# Tuning a nanobody against a Lactococcus ACT domain-containing protein

The target, an ACT domain-containing protein from Lactococcus, has this sequence: MAKVKTPLDELIIESGLRMKVVASRFGLSRSGFYKKRQSPKNLTADEMTKIANIINVDETVVFEAVLKTKVS

The starting nanobody is: QVQLQESGGGLVQAGGSLRLSCAASGSTSIALETDWDRQAPGKQRELVATIYITGTTEYADSVKGRFTISRDNAKNTVYLQMNSLKPEDTAVYYCNAVWIDSNGRPRTYWGQGTQVTVSS

Co-folded model of the target and the binder:
Amino acid sequence: MAKVKTPLDELIIESGLRMKVVASRFGLSRSGFYKKRQSPKNLTADEMTKIANIINVDETVVFEAVLKTKVS
Amino acid sequence: QVQLQESGGGLVQAGGSLRLSCAASGSTSIALETDWDRQAPGKQRELVATIYITGTTEYADSVKGRFTISRDNAKNTVYLQMNSLKPEDTAVYYCNAVWIDSNGRPRTYWGQGTQVTVSS
């Protein structure tokens, strides 16, 4: 099945960083980071802040993106 | 622990206005998200309005242009201003909000609801 593009995915894409680079800075492989983003309710506040720091946005922007995500 | 208390419901004539309040106690931080839902008898619960910690707002199509969600950070209270009320707006209105819990994860808290009745 085609991957669903989440609000968090869009935010990361807007940063201009390649997803592989963001995943590496987060401490995961590209596939491991994909699994984290697939169920963003599994992210802790610290993990959301880490993403925000990597992509250089305020942490509340990442919180909003995560909370907007509808996942199965 | 966080508790939410809705208030401001009541009986109002069609075309009238009400302002609902959702006051949070047990936390000094601003909620990551606060929603107003409503449920009319025999109908499914529906999302009415959302405000995020960023200040971004979203509305159901049925209330756009008539309802406004807002937040007073000093009072830790979220409001729903309801204008141009219609009989079909009659429902129990619930607030719910998200905070980070002690495990570092988002957790939703619910209020008890407040009745809004719009007479023709």

Numbering runs sequentially along each chain, without an antibody scheme. Every structure and outcome here is computed, not measured.

The site is mostly helical. The binder's CDR1 loop rests Leu32 on the target's hydrophobic Phe63 and Leu67. CDR2 meets the target's more polar Thr60, Glu64 and Lys68, while CDR3 reaches its Asn42, Thr44, Ala45 and Met48. Each trial alters the parent sequence, meaning the best binder so far.

## 1. E33F + P106F

If we introduce E33F + P106F, should we expect the binder to improve? No, expect a decline.

Binder Glu33 only grazes target Leu67, whereas Phe33 packs against it. Phe106 keeps the proline's contact with target Met48 and adds Val66 and Leu67, while binder Ile100 reaches target Phe63. Aromatic rings seem suited to this greasy patch, so the contacts don't explain the loss.

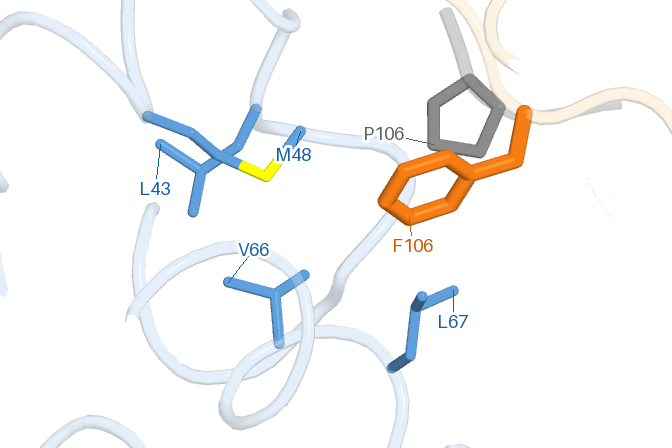
P106F near target Met48, Val66 and Leu67, with the old side chain gray, the new one orange and target residues blue. Each close-up shows one of several predicted models, with close polar atoms joined by dashes; the discussion ignores those that don't recur across predictions.

## 2. Y52E + R105Y

Is Y52E + R105Y predicted to gain binding? No, it loses heavily, and no reliable bound arrangement emerges.

In the parent, Tyr52 lies against target Glu64 and Lys68, and Arg105 hydrogen-bonds to the backbone of target Asn42. Glutamate removes a broad ring and puts negative charge near an acidic residue, though either change could be responsible.

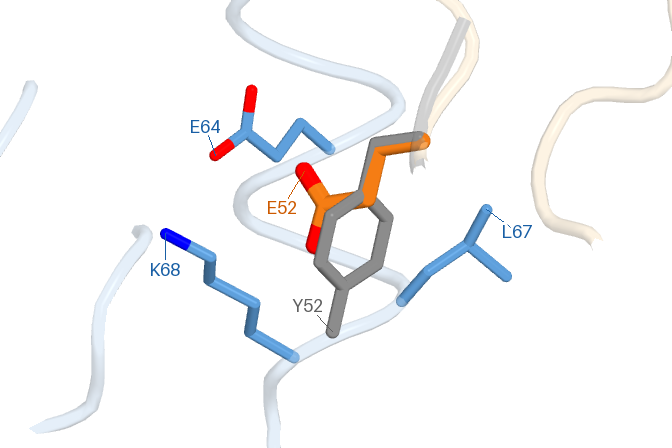
Y52E overlaid on the parent's pose, near target Glu64, Leu67 and Lys68.

## 3. Y52V + I100V

How does Y52V + I100V stack up against the parent on predicted binding? Far behind, with no convincing placement on the target.

Both side chains shrink. Valine may be too short to replace Tyr52 against target Glu64 and Lys68, or Ile100 against target Ala45.

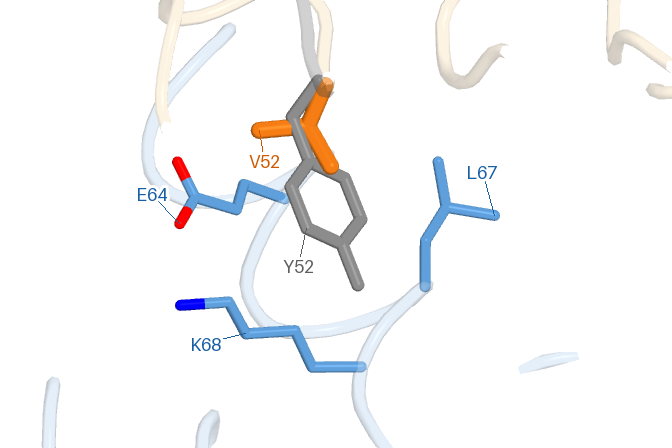
Y52V overlaid on the parent's pose, near target Glu64, Leu67 and Lys68.

## 4. E33V + R105L

Does E33V + R105L damage predicted binding? It doesn't; binding stays about level.

Val33 packs on target Leu67, as binder Tyr52 now does. Leu105 sits against target Asn42 and Thr44 but cannot make arginine's side-chain hydrogen bond, and binder Pro106 loses target Met48. Gains and losses may cancel, and the parent stays.

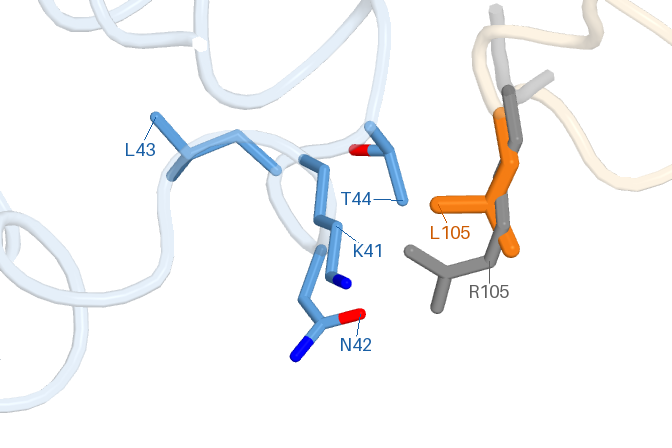
R105L near target Lys41, Asn42 and Thr44.

## 5. T54R + P106L

What impact should T54R + P106L have on binding? A positive one, most likely.

Thr54 packs on target Thr60 and Glu64 and hydrogen-bonds to the latter. Arg54 keeps that packing, adds target Val61 and hydrogen-bonds to Thr60, with a backbone hydrogen bond linking it to Glu64. Its length and positive charge plausibly suit this acidic stretch.

Leu106 retains target Met48 and adds Lys41. Binder Tyr52 and Ile100 gain target Leu67 and Phe63, respectively, while binder Thr56 loses some packing. The changes share the credit, and both carry forward.

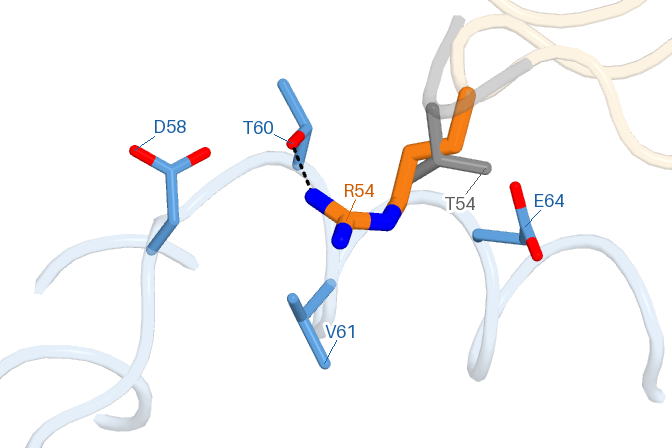
T54R near target Asp58, Thr60, Val61 and Glu64.

## 6. I30P + E33Q + G55D + W99Y

Should we expect I30P + E33Q + G55D + W99Y to improve the binder? Yes, improvement is expected.

Binder positions 30, 55 and 99 make no lasting target contact before or after, and Gln33 grazes target Leu67 just as glutamate does. The new packing comes from unchanged binder Val98, against that same leucine. Altered loop shapes might be responsible, but no change is isolated. All four join the parent sequence.

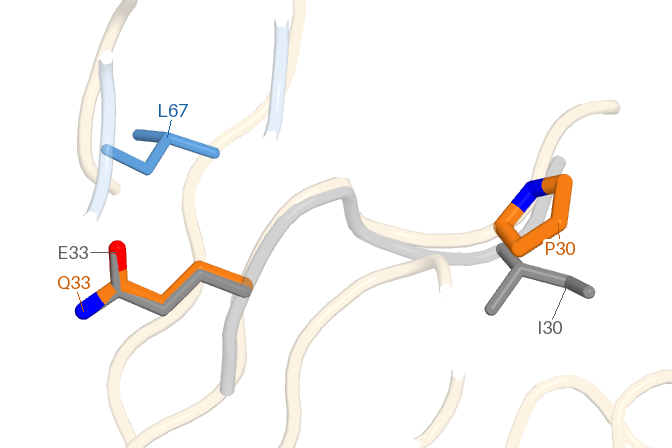
E33Q and I30P, shown with target Leu67.

## 7. Y52E + R54Y + G104N + R105K

Does Y52E + R54Y + G104N + R105K count as a predicted gain in binding? No, it is a large loss, leaving no dependable pose.

The changes remove both Tyr52's ring and Arg54's charge beside target Glu64. They also alter Gly104 and Arg105, which hydrogen-bond to the backbone of target Ala45 and Asn42, respectively. With both loops disturbed, blame cannot be assigned.

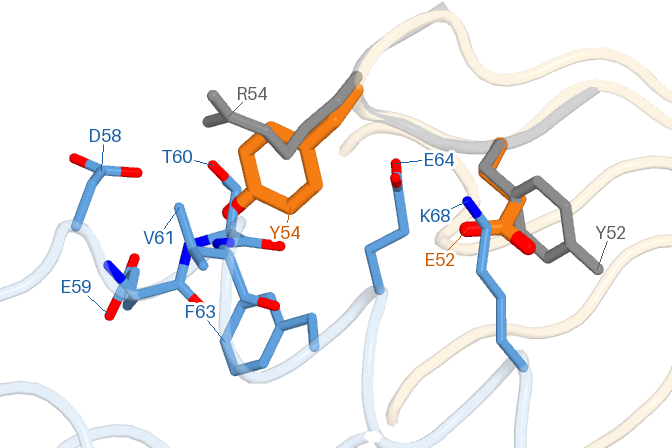
R54Y and Y52E overlaid on the parent's pose, near target Thr60, Val61, Glu64 and Lys68.

## 8. L32I + Y52D + R54Y + L106V

Where does L32I + Y52D + R54Y + L106V stand on predicted binding? Well behind the parent, without a credible docked position.

Aspartate brings a short, acidic side chain toward target Glu64 just as Arg54's positive charge disappears. Ile32 and Val106 remain hydrophobic, but branching nearer the backbone may fit less well where the leucines meet target Phe63, Leu67 and Met48.

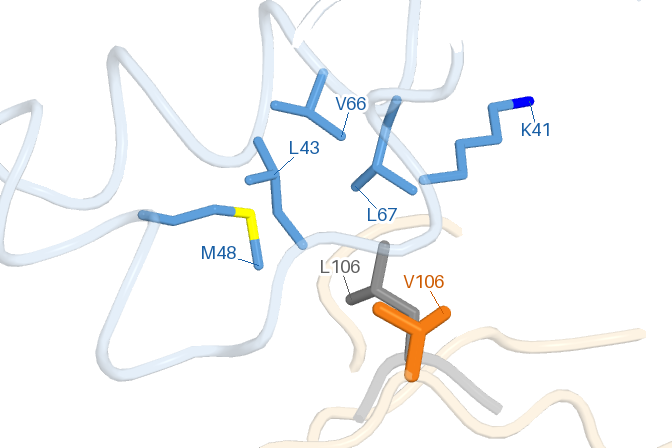
L106V overlaid on the parent's pose, near target Lys41, Met48 and Leu67.

## 9. Q33E + R54K + T56I + G104P

Is Q33E + R54K + T56I + G104P expected to harm binding? Yes, severely, and the binder's placement becomes uncertain.

Glu33 restores a charge at the edge of target Leu67. Lys54 stays positive but has fewer hydrogen-bond donors than arginine, and Ile56 lacks threonine's hydroxyl for target Glu64. Pro104 restricts the backbone and removes its amide hydrogen, possibly disrupting the pairing with target Ala45.

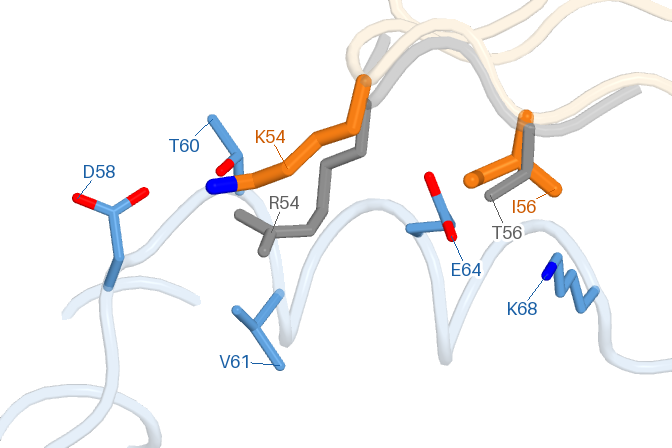
R54K and T56I overlaid on the parent's pose, near target Thr60, Glu64 and Lys68.

## 10. Y52F + I53T + T56Q + V98T

How would you describe the predicted impact of Y52F + I53T + T56Q + V98T? Strongly negative, with no trustworthy complex.

Phe52 keeps the ring but drops the hydroxyl. Threonines make the binder more polar where Ile53 meets target Thr60 and Val98 meets target Leu67, and Gln56 may overshoot target Glu64. Modest substitutions could be adding up.

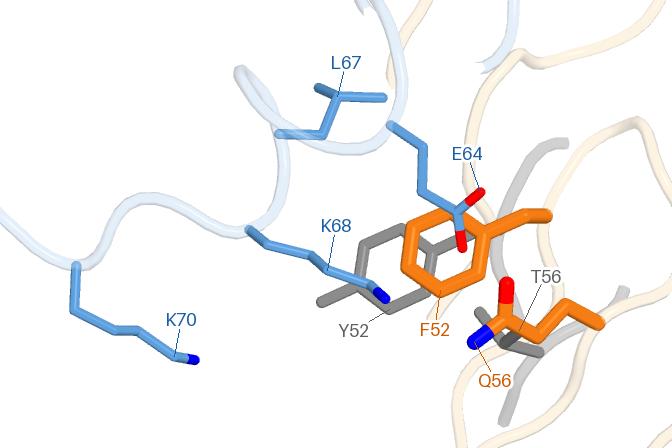
Y52F and T56Q near target Glu64, Leu67 and Lys68.

## 11. L32Y + I100M

Would we expect a better binder from L32Y + I100M? No, expect a steep decline and no settled pose.

In the parent, Leu32 and Ile100 both touch target Phe63, and also reach its Leu67 and Ala45, respectively. A bulky tyrosine and a flexible methionine may fit this shared patch poorly.

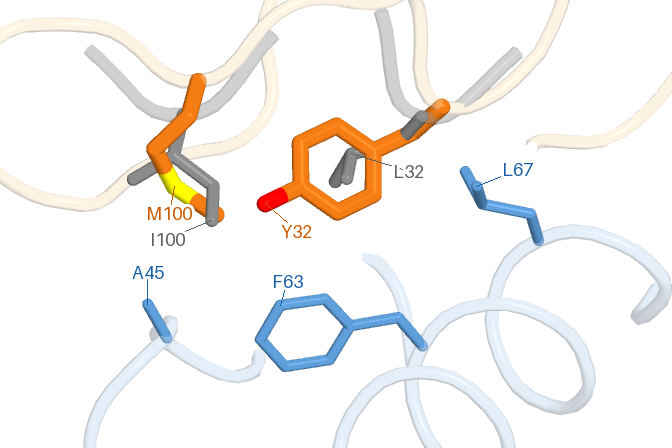
L32Y and I100M near target Ala45, Phe63 and Leu67.

## 12. T28S + P30I + Q33L + L106P

Should T28S + P30I + Q33L + L106P be considered a gain in predicted binding? No, it loses a great deal.

Binder positions 28 and 30 still lack stable contacts, and Leu33 packs on target Leu67. Pro106 keeps target Met48 but gives up Lys41. Binder Val98 and Ile100 lose target Leu67 and Phe63, and the backbone hydrogen bond between binder Arg54 and target Glu64 disappears. Several contacts gained in trials 5 and 6 thus unravel, plausibly explaining the drop.

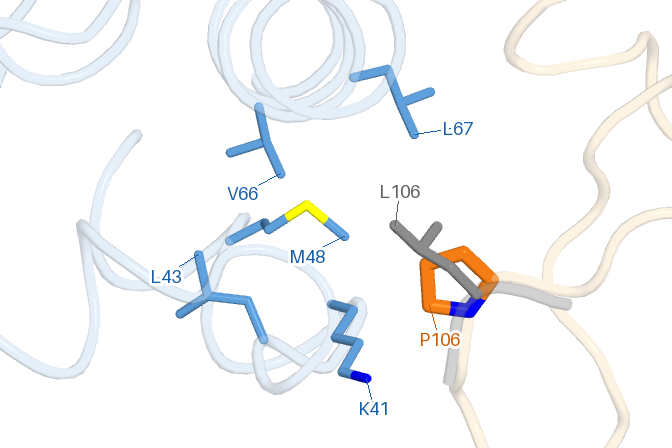
L106P near target Lys41, Met48 and Leu67.

## 13. Y52F + R54N + T56A + G104S

How does Y52F + R54N + T56A + G104S compare with the parent on predicted binding? It trails badly, with no clear binding mode.

Two hydroxyls and a positive charge vanish around target Glu64, including the Thr56 group that hydrogen-bonds to it. Ser104 also adds bulk where glycine pairs with target Ala45. Either region could drive the loss.

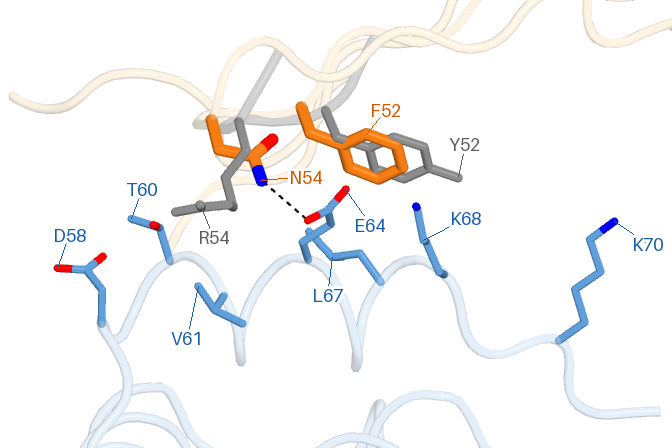
Y52F and R54N near target Thr60, Glu64 and Lys68.

## 14. P30G + Q33G + R54T + R105Y

Does P30G + Q33G + R54T + R105Y hurt predicted binding? It does; binding suffers.

The glycines add no contacts and may loosen CDR1, where Leu32 loses target Leu67. Thr54 hydrogen-bonds to target Glu64 but gives up Val61 and the hydrogen bond to Thr60. Tyr105 trades the bond to target Asn42 for packing on Thr44. Binder Ile100 and Leu106 lose target Phe63 and Lys41. Binder Glu58 regains its starting salt bridge with target Lys68, apparently too little to compensate.

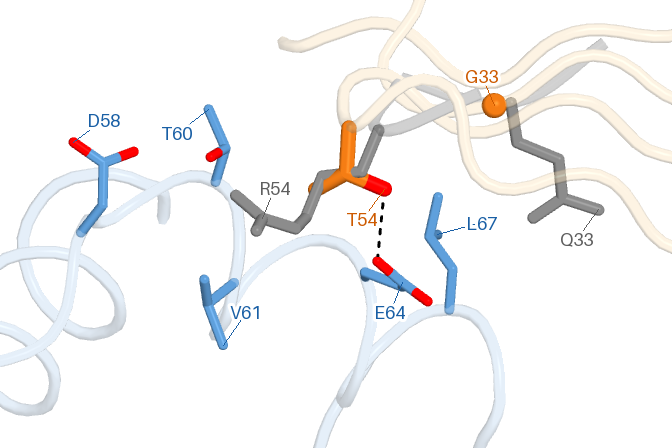
R54T and Q33G near target Thr60, Val61, Glu64 and Leu67.

## 15. V98Y + G104A

What is the likely effect of V98Y + G104A on binding? Sharply negative, by prediction.

Tyr98 still packs on target Leu67, now joined by binder Leu106, and Ala104 retains the backbone pairing with target Ala45. However, binder Ile100 loses target Phe63, and binder Arg105 loses its hydrogen bond to target Asn42. The added bulk may shift CDR3.

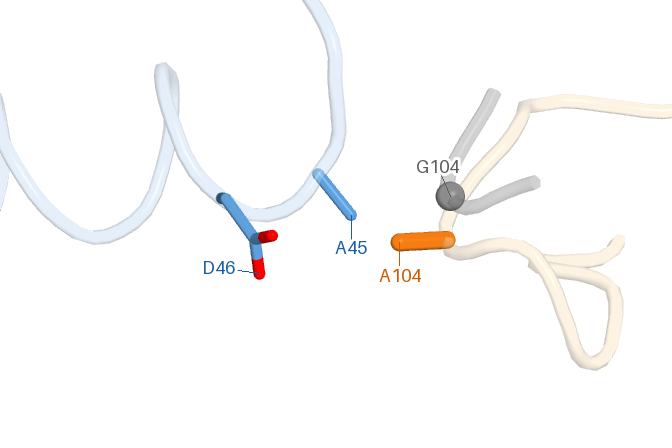
G104A near target Ala45 and Asp46.

## 16. I53G + E58R + I100R + L106Y

If we make I53G + E58R + I100R + L106Y, should binding improve? No, expect a large decline, with no reliable docking.

Gly53 removes the side chain that meets target Thr60. Arg58 brings positive charge toward target Lys68 and Lys70, which glutamate only brushes. Arg100 places charge by hydrophobic target Ala45 and Phe63, and Tyr106 may crowd target Met48. Any could contribute.

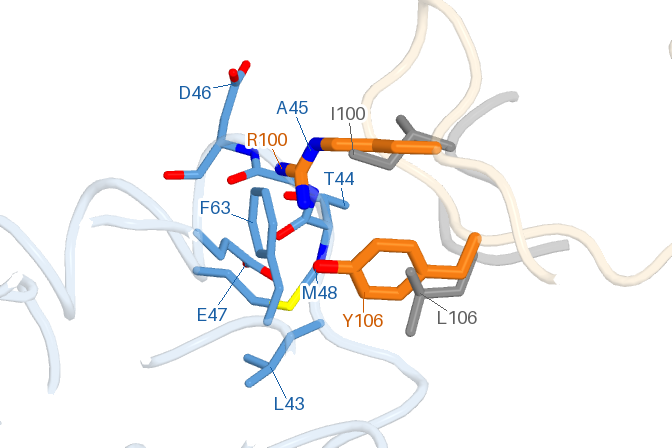
L106Y and I100R overlaid on the parent's pose, near target Ala45, Met48 and Phe63.

## What this target wants

The best design comes from trial 6 and carries I30P + E33Q + T54R + G55D + W99Y + P106L: QVQLQESGGGLVQAGGSLRLSCAASGSTSPALQTDWDRQAPGKQRELVATIYIRDTTEYADSVKGRFTISRDNAKNTVYLQMNSLKPEDTAVYYCNAVYIDSNGRLRTYWGQGTQVTVSS

Its predicted binding is far better than the starting nanobody's, though the modelled interface earns only moderate confidence.

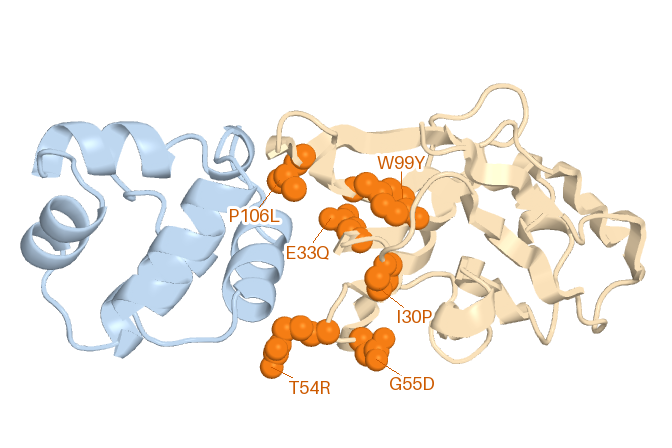
The final complex, with the target pale blue, the binder pale orange and side chains that differ from the start as orange spheres.

The predictions favor aliphatic binder side chains on the hydrophobic patch: Leu32, Val98, Ile100 and Leu106 together cover target Ala45, Met48, Phe63 and Leu67. Around target Thr60 and Glu64, they favor Tyr52's ring, Ile53's packing, a long, positive Arg54 and Thr56's hydroxyl. Binder Gly104 and Arg105 hold the target's backbone, although a variant with Leu105 scores about level.

They argue against replacing binder Tyr52 or Gly104, stripping hydrogen-bond partners from target Glu64, and adding aromatic bulk at binder positions 32, 98 or 106. Extra packing from position 33 never accompanies a predicted gain. Because every trial combines changes, these preferences remain inferences about individual positions.